Edits to a minibinder against phenylphosphate carboxylase subunit delta

The target is phenylphosphate carboxylase subunit delta from Planctomycetota.

Target sequence: MSRASTILLPKLLPIQWIIMDVDGVLTDGRITYDNNGVEQKSFHVRDGFALREWHGDGGQSAIVTGRISNIVAVRAAELGVTEVLQNVDNKASALLHLLNRSGCNANQVCAIGDDLPDLGMLAGAGFPVAVGDAAPEVREAAAYVTRAPGGGGAIREVVELILKARGRWPQVVRRCRGINP

Starting binder sequence: DDLSSLSPEERAHLFEDERRFLEALLEAARAAASGRPSKSPFARRYAGIYTPEQVERFLEELDREEAEDLR

Structure prediction before any mutation:
Amino acid sequence: MSRASTILLPKLLPIQWIIMDVDGVLTDGRITYDNNGVEQKSFHVRDGFALREWHGDGGQSAIVTGRISNIVAVRAAELGVTEVLQNVDNKASALLHLLNRSGCNANQVCAIGDDLPDLGMLAGAGFPVAVGDAAPEVREAAAYVTRAPGGGGAIREVVELILKARGRWPQVVRRCRGINP
Amino acid sequence: DDLSSLSPEERAHLFEDERRFLEALLEAARAAASGRPSKSPFARRYAGIYTPEQVERFLEELDREEAEDLR
């Protein structure tokens, strides 16, 4: 693709951090409670596989959410998510905080969002991404809009794009095929 | 290379998104030339790097690549 070799590729190669919202990005955006007020969330297994491969390639990840949920903490721990920021009022400030702690530059950050609260985080990232069903304003702010919707493999799509740009996706596939061809 | 292994639907999406971005980049290049803010905050970061004419050529190249992919 001409864009990947001319415009997009220089933005993908330096990425060291994937920073993402939960509701509407890792999930489909539904907030589900049972009759006892117990929250439930559904995550896509392909996103989980992709994040593990991302971390195995040396990549870092962060969750930045305005809500508080132990479900998020559990999912983050099992996937090895590097930083988990919950109860965030201002996602632009949260991104600046993460840059300061990590010592990385904005050009090393892919931020993934779906709705207006994510705009501040996207504005500060070198590679802002909107999920396929994101709000129009979020899609307008994005360098890339995924085909997949939130909760439907959007994180997988982004990780796959980055690893393919680096020529590292074939080794993921080979490892999954096993020892014998 | 890796993109050639994608399904027709996946390739169609990449063409569609590249067009979306290039159109935003064209608007940003034109807005910068007239001193107006761009609609796309991300594309604005590229204002001044490419002339409108360069971006128009990128769009023409994209059209050609998409046509070749459909053959």
């Amino acid at each position: 693709m001409s864009r990947a070799s001319t415009i997009l590729l220089p933005k993908l190669l330096p990425i060291q951090w994937i920073i993402m919202d939960v509701d509407g990005v890792l999930t489909d955006g539904r907030i589900t409670y049972d009759n006892n007020g117990v929250e439930q969330k559904s995550f896509h297994v392909r996103d989980g596989f992709a994040l593990r491969e991302w971390h195995g390639d040396g990549g870092q990840s962060a969750i930045v959410t305005g809500r508080i949920s132990n479900i998020v903490a559990v999912r983050a721990a099992e996937l090895g998510v590097t930083e988990v920021l919950q109860n965030v009022d201002n996602k632009a400030s949260a991104l600046l905080h993460l840059l300061n702690r990590s010592g990385c530059n904005a050009n090393q950050v892919c931020a993934i969002g779906d709705d207006l609260p994510d705009l501040g985080m996207l504005a500060g990232a070198g590679f802002p991404v909107a999920v396929g069903d994101a709000a129009p304003e979020v899609r307008e702010a994005a360098a890339y809009v995924t085909r997949a919707p939130g909760g439907g493999g959007a994180i997988r799509e982004v990780v796959e794009l980055i690893l393919k740009a680096r020529g590292r996706w074939p080794q993921v596939v080979r490892r999954c095929r096993g020892i014998n061809p | 290379d890796d993109l050639s292994s994608l399904s027709p639907e996946e390739r169609a999406h990449l063409f569609e998104d590249e067009r979306r971005f290039l159109e935003a980049l064209l608007e940003a290049a034109r807005a910068a030339a007239s001193g107006r803010p761009s609609k796309s905050p991300f594309a604005r970061r590229y204002a001044g790097i490419y002339t409108p004419e360069q971006v128009e050529r990128f769009l023409e190249e994209l059209d050609r690549e998409e046509a070749e992919d459909l053959r």

All structures and binding outcomes here are computed predictions, with no affinity measurements behind them.

The first candidate carries R20V in helix 1 of the starting design, which has no reliable pose from which to read the contacts of Arg20. The edit is predicted to diminish binding and is dropped. The candidate's placement is also uncertain, so no contact explains the result.

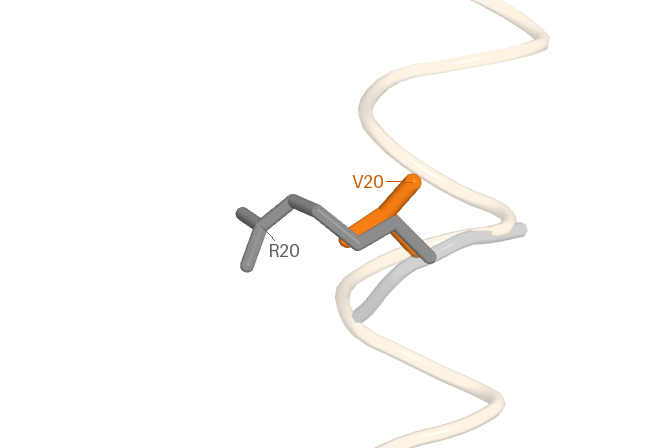
The binder's R20V edit, with the old side chain gray and the new one orange; target residues, blue in close-ups, are too distant to be drawn here. Here and below, any dashes link polar atoms that lie close in one sampled model; the description keeps to bonds found in a majority of the models.

The next candidate makes P41H in helix 2, where the partners of Pro41 are likewise undefined. It is predicted to be deleterious, and the starting design remains the incumbent. With the pose still unsettled, the cause is unclear.

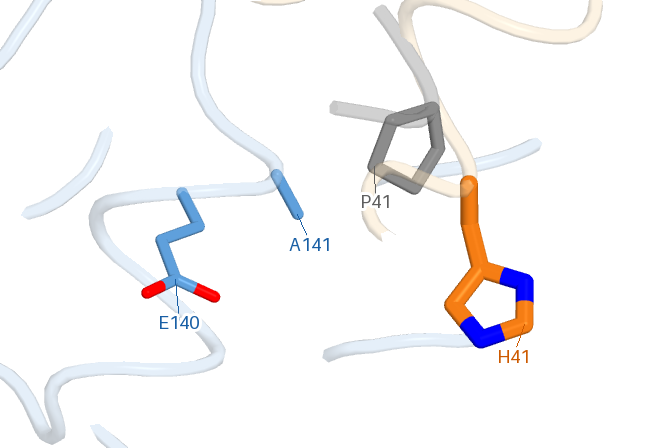
P41H, with target Glu140 and Ala141.

E18Q removes the charge from helix 1 residue Glu18, which has no assignable contacts. Binding is predicted to diminish, so glutamate stays. Again there is no dependable interface to interpret.

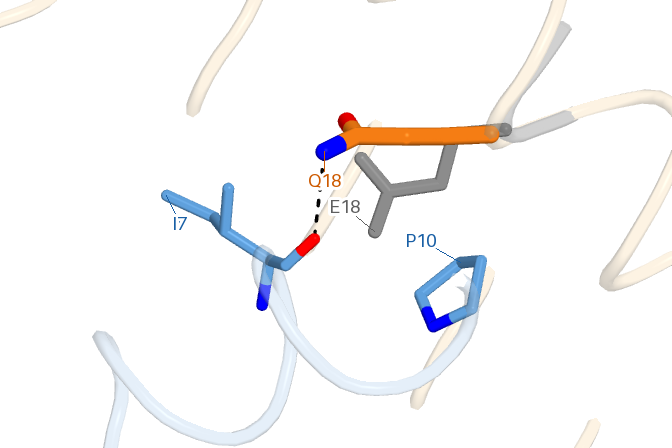
E18Q, with target Ile7 and Pro10 and the earlier binder laid onto the new pose.

L6F puts an aromatic ring in the binder's N-terminal loop, where Leu6 has no defined partner. The edit is predicted to boost binding greatly, and this candidate becomes the incumbent. The binder now takes a well-defined pose, with Phe6 against target Leu161 and Lys164. The broad ring probably covers the leucine and the hydrocarbon stem of the lysine better than Leu6 can, anchoring the loop.

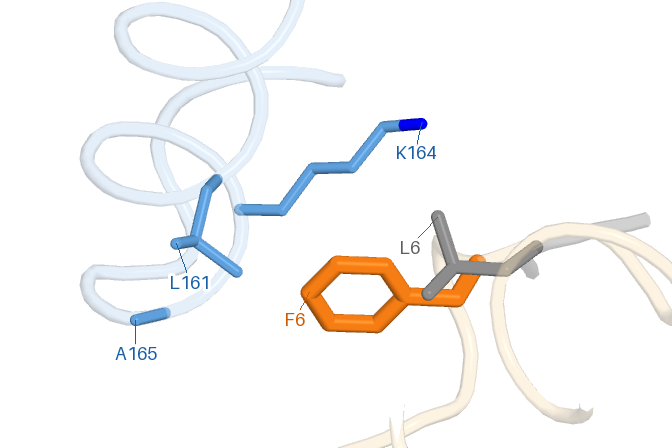
L6F, with target Leu161, Lys164 and Ala165 and the earlier binder laid onto the new pose.

L14F makes the same exchange in helix 1, where binder Leu14 touches target Met1. It is predicted to be strongly deleterious and is discarded. The candidate can no longer be placed reliably, which suggests that this helical position lacks room for a rigid ring.

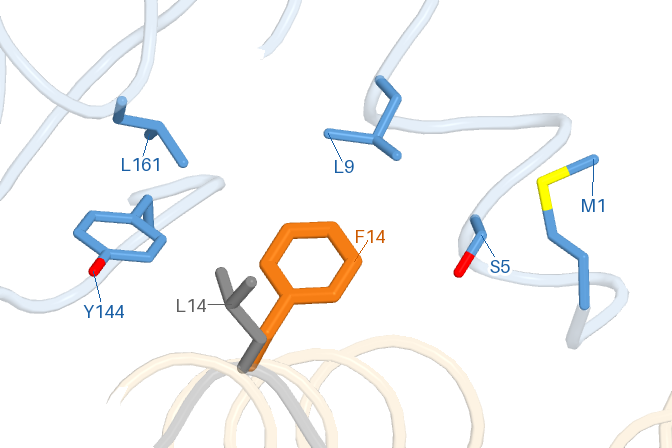
L14F, with target Met1, Ser5, Leu9, Tyr144 and Leu161.

D1M replaces the binder's first residue, an aspartate with no persistent target contact. The edit is predicted to be beneficial and joins L6F in the incumbent. The new methionine lies against target Leu9 and Ala165, while binder Leu22 and Phe58 gain contacts with target Ala4 and Arg3, respectively. A flexible nonpolar chain plausibly extends the hydrophobic patch around Phe6 in a way that a carboxylate cannot.

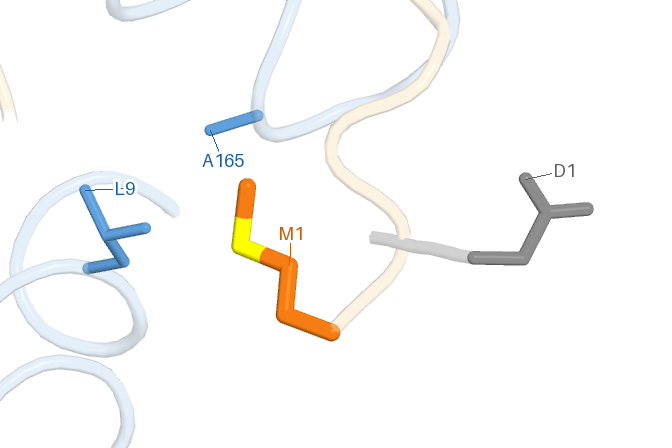
D1M, with target Leu9 and Ala165 and the earlier binder laid onto the new pose.

F42L alters helix 2, where Phe42 sits against target Leu8, Pro128, Ala142 and Ala143. The change is predicted to diminish binding and is not kept. Leu42 retains target Ala143 and adds Ala141 but loses the other partners. Although the N-terminal loop gains contacts, binder His13, Arg20 and Leu22 each give up an interaction. Leucine appears too small to span the nonpolar surface that the ring covers.

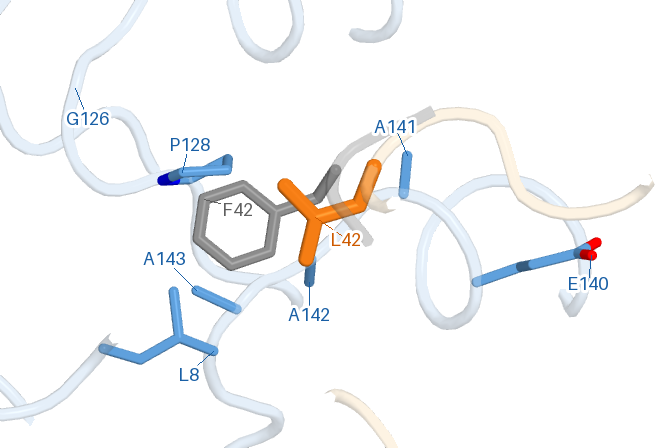
F42L, with target residues including Leu8, Pro128, Ala141, Ala142 and Ala143.

E9A+S38A changes Glu9 in helix 1, which forms a salt bridge with target Arg147, and loop residue Ser38, which has no lasting target contact. Together the edits are predicted to boost binding, and both enter the incumbent. Ala9 only grazes Arg147, Ala38 stays off the interface, and binder Ser5 gains a backbone hydrogen bond to target Lys164. The salt bridge seems dispensable, and alanine may stabilize the helix, but neither edit can be credited separately.

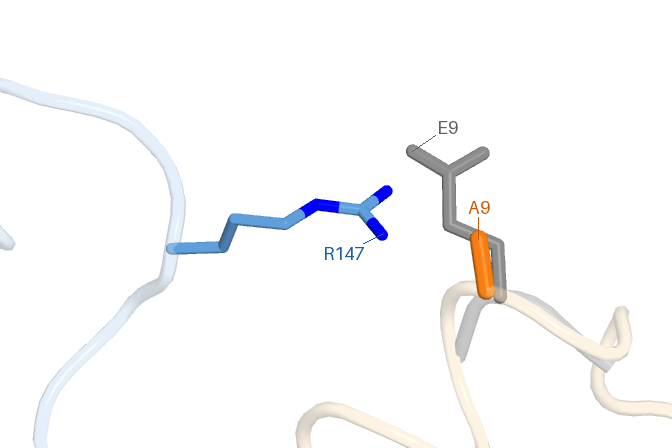
E9A, with target Arg147.

S40A removes the hydroxyl from Ser40, a binder loop residue that hydrogen-bonds to the backbone of target Glu140. Binding is predicted to diminish sharply, and the incumbent stands. Ala40 merely brushes Glu140. Binder Phe42 gains target Ala141, but it and Phe21 lose target Leu8, and binder Leu22 loses target Ala4. The serine's hydrogen bond probably holds these hydrophobic side chains in register.

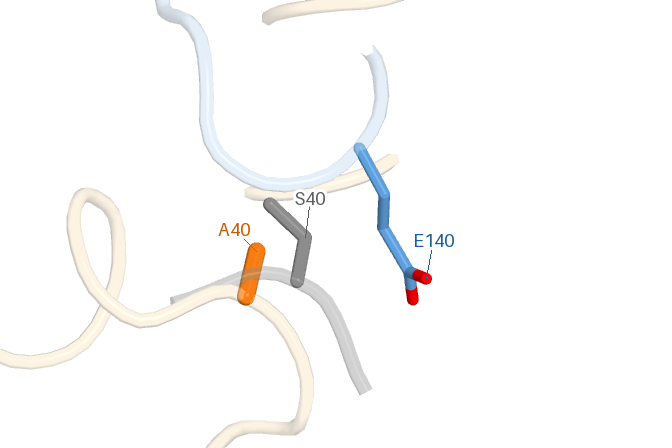
S40A, with target Glu140.

P41W enlarges Pro41, which in the incumbent rests on target Ala141 at the start of helix 2. This edit is predicted to be highly deleterious and is rejected. Trp41 reaches target Leu119 and Ala123 as well as Ala141, yet binder Phe21 and Phe42 lose target Leu8, and binder Tyr46 loses target Ile7. The bulky indole seems to win local contacts by displacing the neighboring aromatic residues.

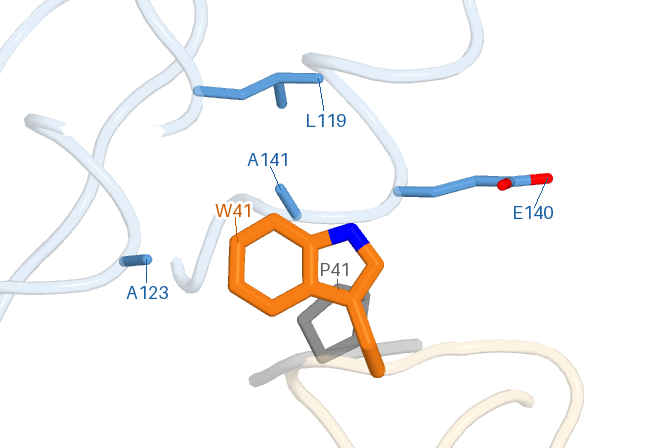
P41W, with target Leu119, Ala123, Glu140 and Ala141.

A9Y replaces binder Ala9, which scarcely reaches target Arg147. The edit is predicted to diminish binding greatly, so alanine is retained. Tyr9 lies along Arg147 and hydrogen-bonds to it, but the backbone bond from binder Ser5 to target Lys164 disappears. That bond is also missing from the earlier incumbent with Glu9, so a long side chain engaging Arg147 may interfere with the seating of the N-terminal loop.

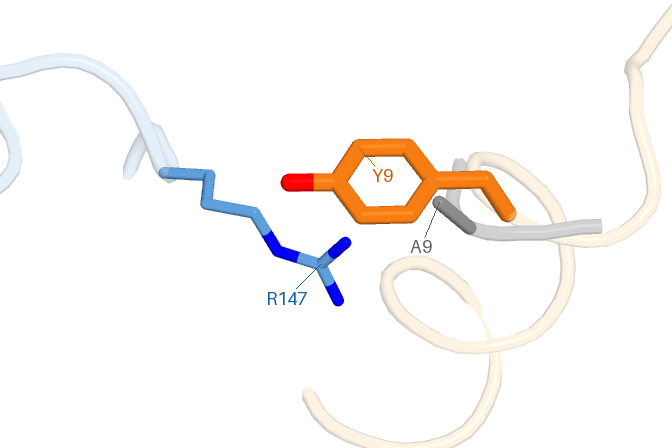
A9Y, with target Arg147.

R45K keeps the positive charge in helix 2, where Arg45 hydrogen-bonds to the backbone of target Ala123 and Ala125. The exchange is predicted to be strongly deleterious and is set aside. Lys45 bonds to the same residues, so the local contacts do not explain the outcome. Elsewhere some contacts form, while binder Ser5 and His13 lose hydrogen bonds and Leu22 leaves target Ala4. Arginine's reach and planar guanidinium group may set a binder orientation that lysine does not reproduce.

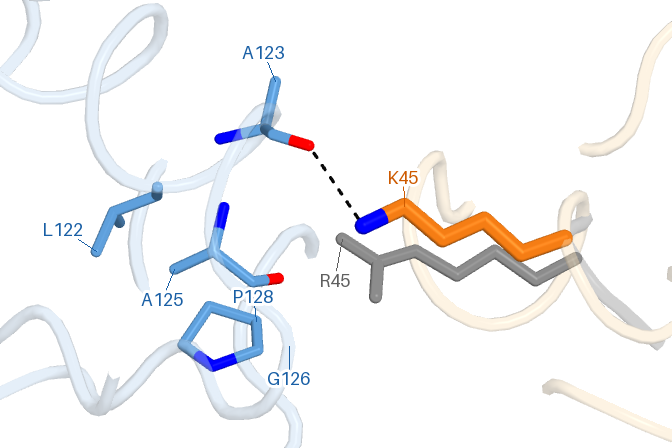
R45K, with target Leu122, Ala123, Ala125, Gly126 and Pro128.

S5L changes the N-terminal loop, where binder Ser5 touches target Lys164 and makes a backbone hydrogen bond to it. Predicted to be beneficial, the edit is carried into the incumbent. Leu5 preserves both interactions and also meets target Pro170. Because the hydrogen bond uses the binder's main chain, the hydroxyl is probably expendable, leaving leucine free to bury more nonpolar surface.

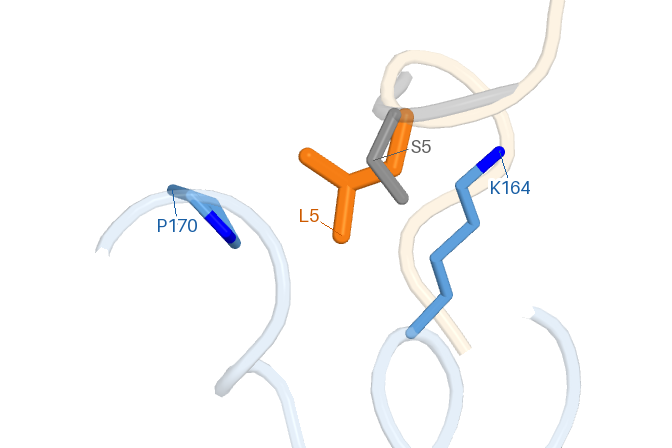
S5L, with target Lys164 and Pro170.

R20A truncates binder Arg20, which now hydrogen-bonds to the backbone of target Arg139, Ala142 and Ala143 and leans on Val145. The edit is predicted to diminish binding severely and is dropped. No reliable pose remains, suggesting that the arginine's bonds to backbone carbonyls help locate helix 1 on the target.

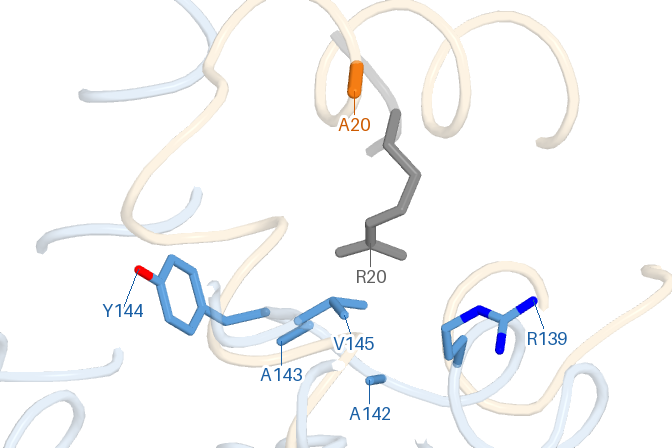
R20A laid onto the earlier design's pose, with target Arg139, Ala142, Ala143, Tyr144 and Val145.

H13W replaces His13 in helix 1, which contacts target Tyr144, Thr146 and Arg147 and hydrogen-bonds to the backbone of Val145 and Arg147. A strongly deleterious effect is predicted, leaving the incumbent unchanged. Trp13 holds only Arg147, through packing and a backbone hydrogen bond. Binder Leu14 loses target Tyr144, and binder Leu5 and Asp17 lose hydrogen bonds, despite some new packing elsewhere. The compact imidazole likely fits this stretch of target backbone where an indole cannot.

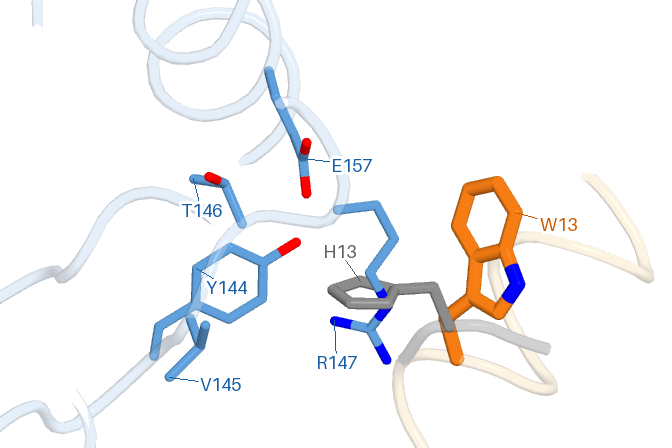
H13W, with target Tyr144, Val145, Thr146, Arg147 and Glu157.

P41A removes the ring of binder Pro41, which touches target Ala141. It is predicted to be deleterious, and proline stays. Ala41 makes no consistent target contact. Since histidine and tryptophan are also disfavored here, proline may offer the appropriate bulk together with a rigid start to helix 2.

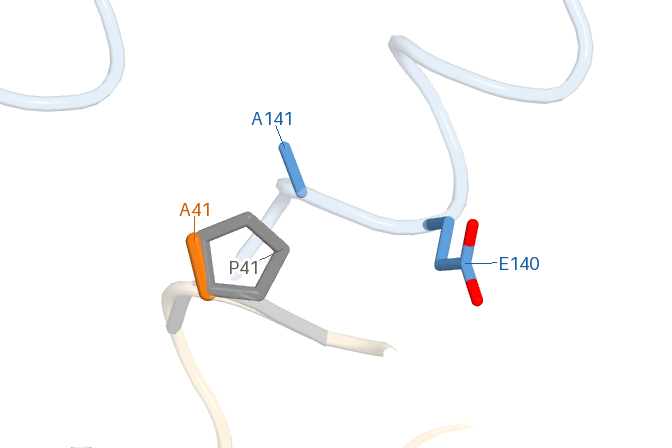
P41A, with target Glu140 and Ala141.

R20L substitutes a nonpolar chain for binder Arg20, the partner of target Val145 and of the backbone at Arg139, Ala142 and Ala143. Binding is predicted to diminish greatly, and the edit is not adopted. Leu20 finds no stable partner, and binder Leu5, His13 and Glu18 lose hydrogen bonds to target Lys164, Arg147 and Ser2, respectively. Taken with valine and alanine, this implies that the position needs a long hydrogen-bond donor.

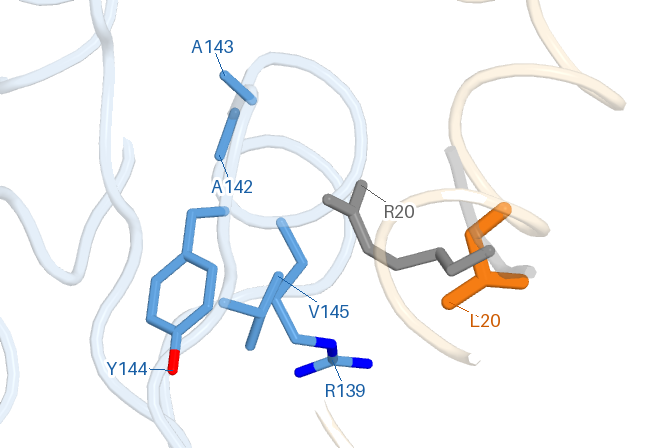
R20L, with target Arg139, Ala142, Ala143, Tyr144 and Val145.

The best design overall is the incumbent carrying D1M+S5L+L6F+E9A+S38A. These edits together are predicted to boost binding greatly over the starting design, and the modelled interface is confident.

Final binder sequence: MDLSLFSPAERAHLFEDERRFLEALLEAARAAASGRPAKSPFARRYAGIYTPEQVERFLEELDREEAEDLR

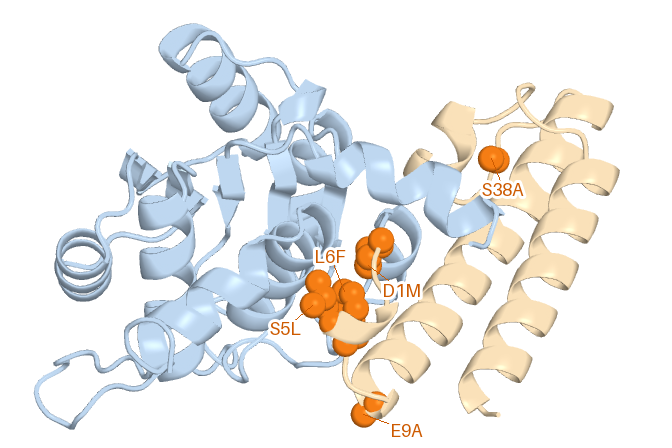
The final complex, with the target pale blue, the binder pale orange and the side chains that differ from the start as orange spheres.

Against this target, the predictions favor a hydrophobic N-terminal loop, with binder Met1, Leu5 and especially Phe6 covering target Leu9, Leu161, Lys164, Ala165 and Pro170. They also favor an aromatic ring at position 42, which with binder Phe21 and Tyr46 covers the surface around target Ile7 and Leu8. The key polar contacts go to the target's backbone, from histidine at binder position 13, arginine at 20 and 45, and serine at 40. Glutamate is preferred to glutamine at 18, where it bonds to target Ser2 and Ser5 in the final model. Proline suits position 41, leucine suits 14, and a small residue appears to suit 9.

The predictions disfavor large aromatic side chains at binder positions 9, 13, 14 and 41, nonpolar replacements at 20 and 40, and even lysine at 45. They favor added hydrophobic contact at the binder's N-terminus, provided that the existing backbone hydrogen bonds and aromatic packing stay intact.